# Tuning a nanobody against a peptidoglycan-recognition protein

The surface this nanobody covers is a helical stretch flanked by loops, on a peptidoglycan-recognition protein from Venerida, an order of clams. It mixes hydrophobic side chains with charged ones. All structures and outcomes here come from computation, with no assay behind them.

Target sequence: MHVYSMCVILCLATYTVHGRHVGSCSGITFVTRAQWGAREPKSTADINVPVPEFFVHHTDTHECFNISECCAMMRGIQDFHMDVRKWDDIGYNFLVGEDGNVYEGRGWTHVGAQVKGYNSKSFGTSIIGNYMKILPNVKALSALKSLLECGVELGNISPKYRLYGHRDAGHTTDCPGDVLYSEIRRWPHYSHEPPQHASLLAFTAKSALGARLHSLEDGNKLTS

Starting nanobody: EVQLVESGGGLVQAGGSLRLFCAASGFTFSDYSMAWLRQAPGKRREWVALIFTRGKTTYADSVKDRFTISRDNAKNTVSLQMNSLKPEDTAIYFCARYRGLVIDLWGQGTQVTVSS

Computed backbone of the complex, before any changes:
Amino acid sequence: MHVYSMCVILCLATYTVHGRHVGSCSGITFVTRAQWGAREPKSTADINVPVPEFFVHHTDTHECFNISECCAMMRGIQDFHMDVRKWDDIGYNFLVGEDGNVYEGRGWTHVGAQVKGYNSKSFGTSIIGNYMKILPNVKALSALKSLLECGVELGNISPKYRLYGHRDAGHTTDCPGDVLYSEIRRWPHYSHEPPQHASLLAFTAKSALGARLHSLEDGNKLTS
Amino acid sequence: EVQLVESGGGLVQAGGSLRLFCAASGFTFSDYSMAWLRQAPGKRREWVALIFTRGKTTYADSVKDRFTISRDNAKNTVSLQMNSLKPEDTAIYFCARYRGLVIDLWGQGTQVTVSS
């Protein structure tokens, strides 16, 4: 009952210093599917990590500035994707609000429906709002940067990953919005080489065909 | 005042027809996609039909080929023609406006009851 107790205390003290996080993930406030009131997906397909590519989106909706507003936005976006688009789930892997929180979409483990032809080898994160004429606030941009660093730290994103806007995939879309697009082009991982289309050999699950069909509908920006 | 007001609900026998109307006011109606949703007792609200700004329509599988959504931009109305009604169509029906991919304006709803 001696030295053993002191070792446990030191380990806990190391992990419980919230004001000074020791890893990139610990500085992120994640809002889980349960927390925002997600519906269960109709089906899922597993993604092979680490992914070599990452796509930035905007939702092309109004912005949200607190957890209550952003959770309502998350439910509305999921309902549209599942009910109107007939998708299996909300299409993005993660979303970011202008409250600075990261909202769990399909997460790190499932193939998204976010960029037609690229979903099985990438993650996609959308900033909730319309960024054609305005930049996301500092909280949202910081959350997105931290999410990228966290994904690399966890082994979900390749350390040499290539960063893109949705429009870089050759689709007729203005996503992620002109102002946000101009900003991410200045980021170190932004790549001026075209993104690599997912191959049939990288097609990891039969259900990924359904995700590709749903991505085709999303890639045409039905709301603009 | 920005609002949506539904009408046309009521009691109808199975196999019958009913037409719902939604009057929009206080905004530029033609700029928005419009939808009908419904909520049966004890169930979550269910999307039924959507009409885009340019007139393309899409439907929930449960109502496809029985229901028709239409819009009149000159009168600021959206309507839902419901044919071959079934008891499971019993619900409160809501008109809704989309801003982008999400609903930002709801009507108060109109009751539809389908009896056998």
């Amino acid at each position: 009952m001696h030295v053993y107790s002191m070792c446990v205390i030191l380990c806990l003290a190391t992990y419980t210093v919230h004001g000074r996080h020791v890893g990139s993930c610990s500085g992120i406030t994640f809002v889980t599917r349960a927390q925002w009131g997600a519906r269960e997906p109709k089906s899922t397909a597993d993604i092979n990590v680490p992914v070599p590519e990452f796509f930035v989106h905007h939702t092309d909706t109004h912005e949200c500035f607190n957890i209550s507003e952003c959770c309502a936005m998350m439910r509305g976006i999921q309902d549209f994707h599942m009910d109107v688009r007939k998708w299996d789930d909300i299409g993005y892997n993660f979303l970011v609000g202008e409250d600075g929180n990261v909202y769990e979409g399909r997460g790190w483990t499932h193939v998204g429906a976010q960029v037609k032809g690229y979903n099985s080898k990438s993650f996609g994160t959308s900033i909730i709002g319309n960024y054609m004429k305005i930049l996301p606030n500092v909280k949202a941009l910081s959350a997105l940067k931290s999410l990228l660093e966290c994904g690399v730290e966890l082994g979900n994103i390749s350390p040499k990953y290539r960063l893109y806007g949705h429009r870089d995939a050759g689709h007729t879309t203005d996503c992620p919005g002109d102002v946000l697009y101009s900003e991410i082009r200045r980021w170190p991982h932004y790549s001026h080489e075209p993104p690599q289309h997912a191959s049939l050999l990288a097609f990891t699950a039969k259900s990924a065909l359904g995700a590709r069909l749903h991505s085709l509908e999303d890639g045409n920006k039905l709301t603009s | 005042e920005v609002q949506l007001v539904e009408s046309g609900g009521g009691l109808v026998q199975a196999g019958g027809s009913l037409r719902l109307f939604c009057a929009a006011s206080g905004f530029t109606f033609s700029d928005y996609s419009m939808a009908w949703l419904r909520q049966a007792p004890g169930k979550r609200r269910e999307w039924v039909a959507l009409i885009f700004t340019r007139g393309k329509t899409t439907y929930a599988d449960s109502v496809k080929d029985r229901f028709t959504i239409s819009r009149d931009n000159a009168k600021n109305t959206v309507s839902l023609q419901m044919n071959s009604l079934k008891p499971e169509d019993t619900a409160i029906y809501f008109c809704a406006r989309y801003r982008g991919l999400v609903i930002d304006l709801w009507g108060q709803g109109t009751q539809v009851t389908v009896s056998s």

Numbering runs sequentially along each chain and follows no antibody scheme.

In the starting model, the binder's third binding loop, CDR3, covers much of the site. Its Tyr98 and Leu101 lie against target Phe80, Arg99 meets target His62, and Val102 rests on target Met73, Gly76 and Ile77. In CDR2, Tyr59 makes a backbone hydrogen bond with target Lys86. From the framework, Trp47 covers target Asp83 and Val84, Asp61 pairs with target Lys86, and Arg44 pairs with target Asp79 while lying near the like-charged target Arg39.

Each variant adds mutations to the best design so far, called the parent, and is compared with it.

## Variant 1: Y98V and V102I

With Y98V and V102I applied, binding is predicted to fall sharply. The model cannot place this variant reliably, so there are no new contacts to read. Y98V removes the aromatic ring that lies against target Phe80, while V102I adds a carbon where CDR3 meets the target helix. Either could be responsible, and the starting design remains the parent.

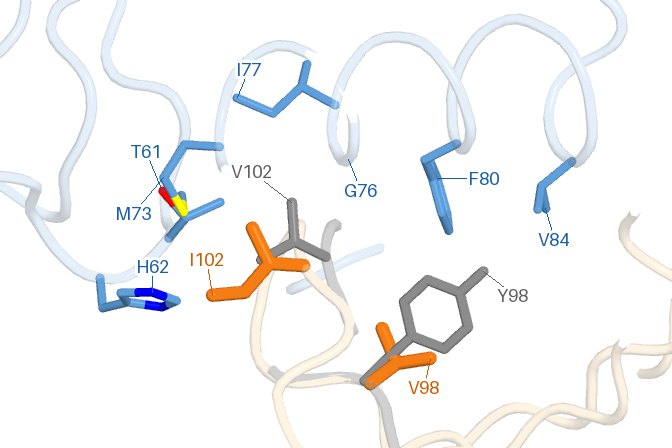
Y98V and V102I laid onto the parent's pose near target Met73, Ile77 and Phe80, with old side chains gray, new ones orange and target residues blue. In every panel, a dashed line is a polar contact in that particular model; the discussion ignores those that don't recur across predictions.

## Variant 2: L101D and V102K

L101D and V102K likely make a much looser binder than the parent. No dependable pose emerges. Two adjacent hydrophobic CDR3 residues become charged at once, and lysine seems a poor match for target Met73, Gly76 and Ile77, which offer no opposite charge. The aspartate's share of the loss is unknown.

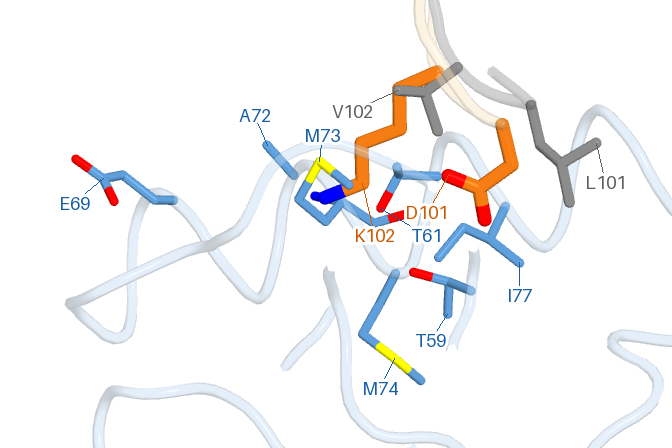
L101D and V102K laid onto the parent's pose near target Thr61, Met73 and Ile77.

## Variant 3: S33W and I103V

For S33W with I103V, the computed verdict is a gain. Ser33, in the binder's CDR1, has no lasting contact with the target, but tryptophan reaches far enough to lie against target Phe80. Binder position 103 stays out of the interface with either side chain. The added aromatic contact is the likelier explanation, although the mutations are not tested separately. This variant becomes the parent.

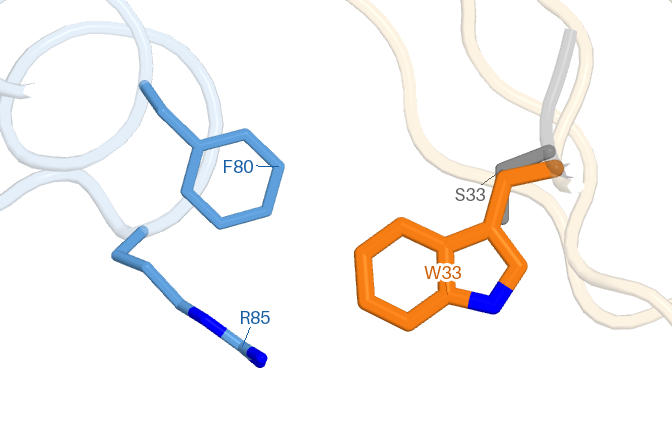
S33W beside target Phe80 and Arg85.

## Variant 4: V102I and D104E

Grafting V102I and D104E onto the parent greatly loosens its predicted grip. Both are conservative CDR3 changes, yet the binder's placement becomes uncertain. In the parent, Val102 fits against target Thr61, Met73, Gly76 and Ile77, while Asp104 has no regular partner. Crowding at binder position 102 is conceivable, but the contacts do not explain so large a loss.

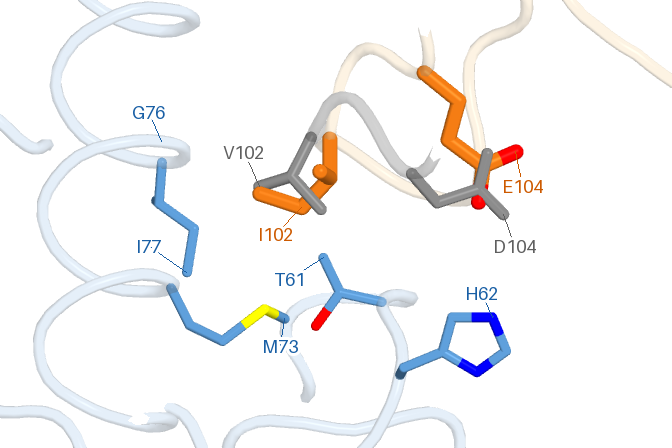
V102I and D104E with target Thr61, His62, Met73, Gly76 and Ile77.

## Variant 5: L50F, Y59L and V102A

The model says L50F, Y59L and V102A weaken the interface. In CDR2, phenylalanine at position 50 sits more fully against target Phe80 and Val84 than leucine does, but Leu59 loses the backbone hydrogen bond with target Lys86. In CDR3, Ala102 only brushes target Thr61 and Met73.

The pose also shifts: binder Gly100 gains a backbone hydrogen bond with target Asp60, and binder Leu101 reaches target Thr59 and Ile77. These additions apparently fail to cover the losses, so the parent stays.

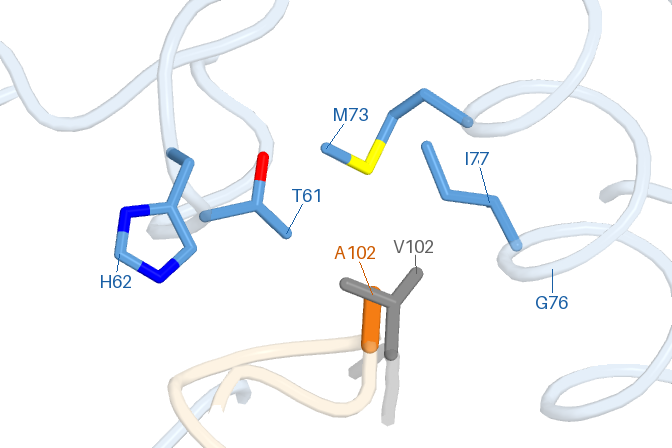
V102A beside target Thr61, Met73, Gly76 and Ile77.

## Variant 6: L50E and Y59W

With L50E and Y59W applied, binding is expected to be greatly reduced. The prediction settles on no trustworthy arrangement. Glutamate brings a charge to a binder position near hydrophobic target Phe80 and Val84, and a bulkier tryptophan might disturb the CDR2 hydrogen bond with target Lys86.

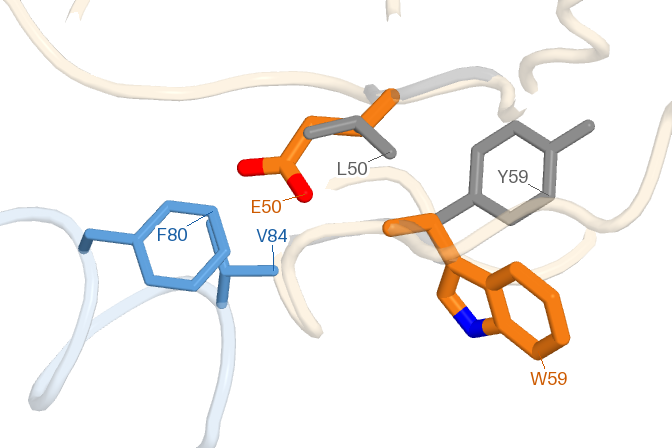
L50E and Y59W laid onto the parent's pose, with target Phe80 and Val84.

## Variant 7: G100Q and V102M

G100Q and V102M likely leave the binder far looser than the parent. Its position on the target is no longer well defined. Binder Gly100 just grazes target Asp60 and Thr61, but glycine permits backbone shapes that other residues resist, so it may matter to the loop. Methionine, meanwhile, replaces the compact binder Val102 with a long, flexible chain.

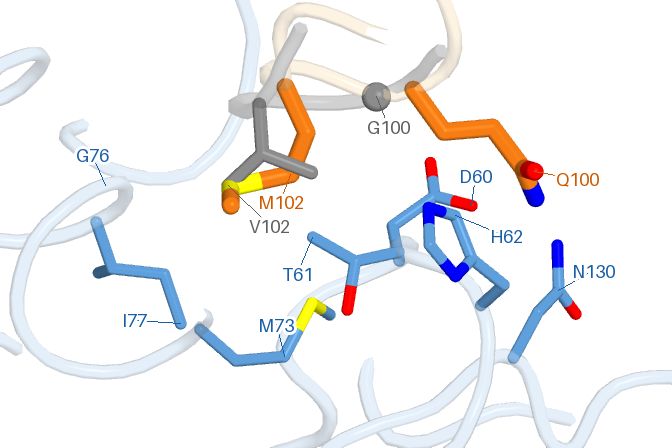
G100Q and V102M near target Asp60, Thr61, Met73 and Ile77.

## Variant 8: L50V, G100H and L101Y

The computed verdict on L50V, G100H and L101Y is a large loss. No convincing complex results. Valine shortens a CDR2 side chain that already makes only glancing contact, while two rings enter neighboring CDR3 positions near target Asp60, Thr61 and Phe80. The loop may lack room for them, but three changes leave the cause open.

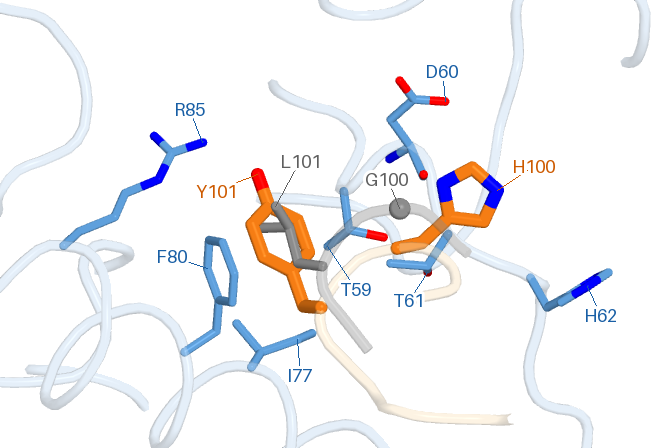
G100H and L101Y near target Asp60, Thr61, Phe80 and Arg85.

## Variant 9: Y98W and L101F

Grafting Y98W and L101F onto the parent is predicted to loosen its grip severely. The model loses track of where the binder belongs. Both original side chains touch target Phe80, as does binder Trp33, so enlarging the two together may overcrowd that ring.

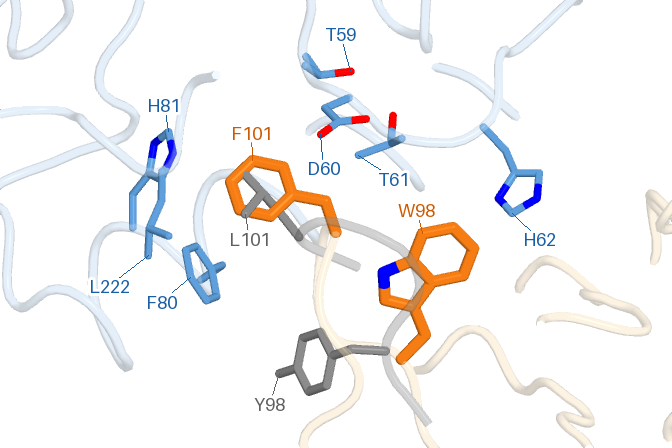
Y98W and L101F near target His62, Phe80 and His81.

## Variant 10: Y59W and Y98F

The model says Y59W and Y98F weaken the interface considerably. Again the pose is too uncertain to interpret. Y98F keeps the ring facing target Phe80 and removes only a hydroxyl, while Y59W alters the residue bonded to target Lys86. Y59W also appears in variant 6, which casts suspicion on it without clearing Y98F.

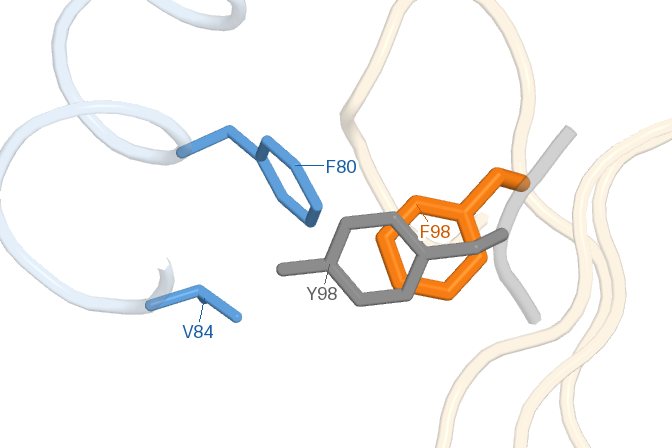
Y98F beside target Phe80 and Val84.

## Variant 11: W33M and L101F

With W33M and L101F applied, binding is presumably reduced, according to the prediction. Binder Met33 still touches target Phe80, and binder Phe101 keeps that contact while adding target Thr59 and Arg85. The pose shifts, however, and touching more residues does not amount to a better fit. Losing the broad tryptophan ring or accommodating the phenylalanine could each carry a cost.

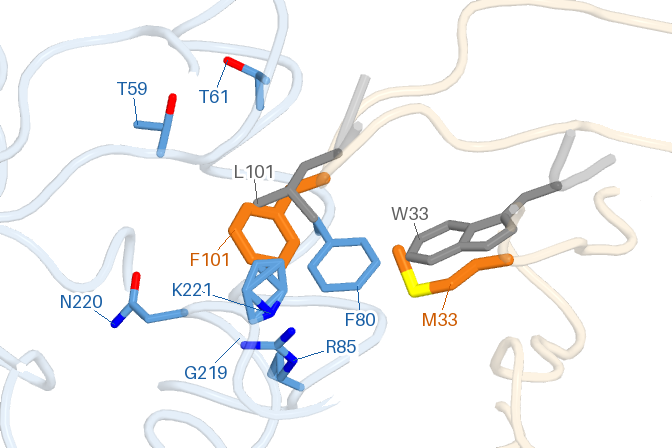
W33M and L101F near target Thr59, Phe80 and Arg85.

## Variant 12: W33N and L101E

W33N and L101E likely make a much tighter binder than the parent. Binder Asn33 gives up the contact with target Phe80. Binder Glu101, though, still lies against that ring, and it adds a hydrogen bond to target His81 and a salt bridge with target Arg85.

Glutamate suits this spot because its two methylene groups can rest on an aromatic ring while its carboxylate reaches polar partners beyond. That makes L101E the probable source of the gain, though it is not tested alone. Both mutations carry into the new parent.

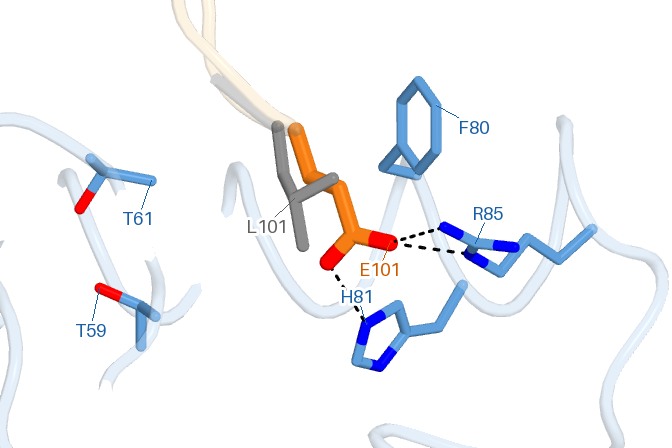
L101E with target Phe80, His81 and Arg85.

## Variant 13: F29V, N33W and V102I

For F29V, N33W and V102I, the computed verdict is neutral. Binder Trp33 regains target Phe80, CDR1 position 29 stays clear of the target, and binder Ile102 touches the same four residues as valine. Isoleucine can therefore fit in this background, despite its presence in the large losses of variants 1 and 4. A small gain and a small cost may be cancelling. The parent is unchanged.

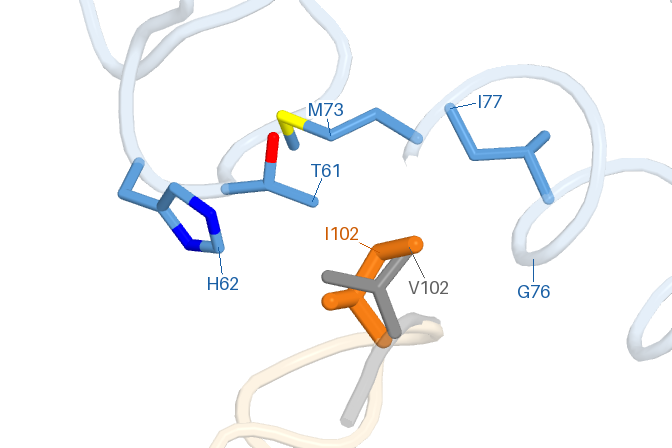
V102I against target Thr61, Met73, Gly76 and Ile77.

## Variant 14: F29V, N33W and D104E

Grafting F29V, N33W and D104E onto the parent improves its predicted grip. Binder Trp33 now contacts target Ser224 as well as Phe80. Binder Val29 remains away from the interface, and binder Glu104 only skims target His62, as aspartate does.

The restored tryptophan is a plausible contributor, but variant 13 has it too. The edge over that variant comes with keeping Val102 and adding Glu104, two effects that cannot be separated here. This variant becomes the parent.

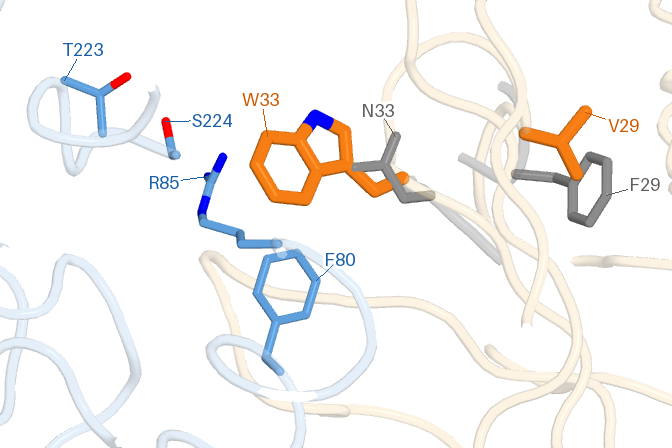
F29V and N33W, with target Phe80, Arg85, Thr223 and Ser224.

## Variant 15: Y98V and R99Y

The model says Y98V and R99Y substantially weaken the interface. It finds no reliable way to seat the binder. As in variant 1, valine removes a ring from beside target Phe80, and here tyrosine also replaces the flexible, charged arginine that rests on target Thr61. The repeated loss suggests that binder Tyr98 matters, without isolating it.

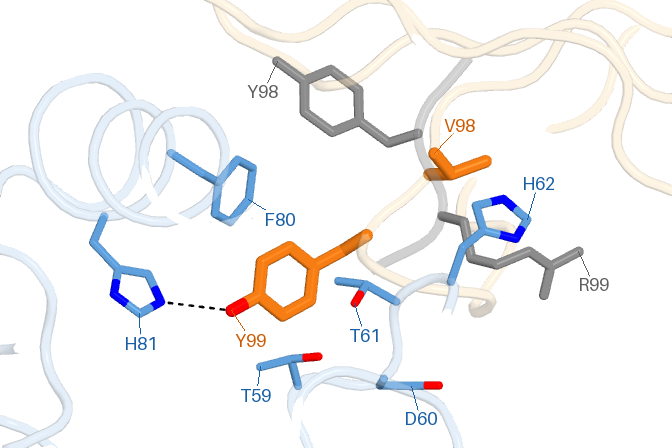
Y98V and R99Y near target Thr61, His62 and Phe80.

## Variant 16: V29L and V102S

With V29L and V102S applied, predicted binding drops steeply. Binder position 29 still has no lasting target contact. Binder Ser102 keeps target Thr61 but loses Met73, Gly76 and Ile77, and a new backbone hydrogen bond between binder Gly100 and target Asp60 does not compensate. As with alanine in variant 5, a smaller side chain seems to leave the hydrophobic patch uncovered.

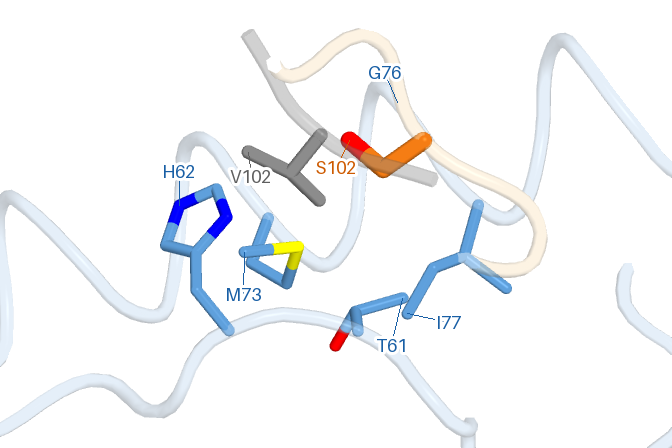
V102S beside target Thr61, Met73, Gly76 and Ile77.

## What this target wants from a binder

The best design is variant 14, which differs from the start by F29V, S33W, L101E, I103V and D104E. It is predicted to bind far better than the starting nanobody, and its interface is modelled with confidence.

Final nanobody: EVQLVESGGGLVQAGGSLRLFCAASGFTVSDYWMAWLRQAPGKRREWVALIFTRGKTTYADSVKDRFTISRDNAKNTVSLQMNSLKPEDTAIYFCARYRGEVVELWGQGTQVTVSS

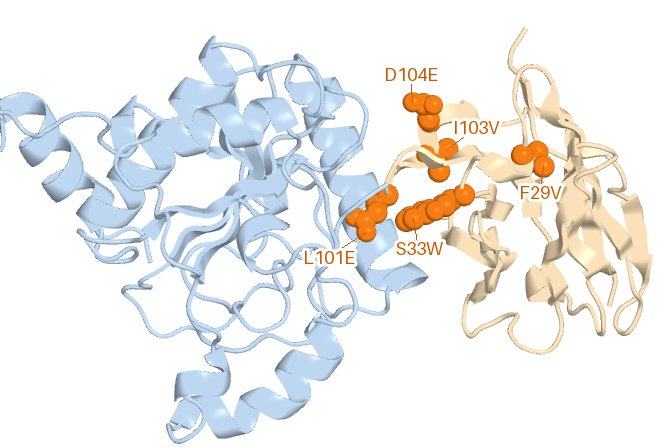
The final complex, with the target pale blue, the binder pale orange and the side chains that differ from the start as orange spheres.

The predictions favor surrounding target Phe80 with binder Trp33, Leu50, Tyr98 and Glu101. Glutamate at binder position 101 comes with the largest gain, combining contact on the ring with polar bonds to target His81 and Arg85. Tryptophan at binder position 33 appears helpful but dispensable.

Binder position 102 favors a medium-sized, branched hydrophobic side chain against target Thr61, Met73, Gly76 and Ile77. Valine is the safest choice, and isoleucine is tolerated in one background. The best design also keeps Tyr59 and Asp61 at target Lys86, Arg99 at target Thr61, Arg44 at target Asp79 and Trp47 over target Asp83 and Val84, though the framework contacts are never varied.

The predictions argue against small, long or charged residues at binder position 102, aromatic rings at 101, and replacing binder Tyr59, Tyr98 or Gly100. Each warning rests on variants with several mutations, so it marks a risk whose individual cost is unknown.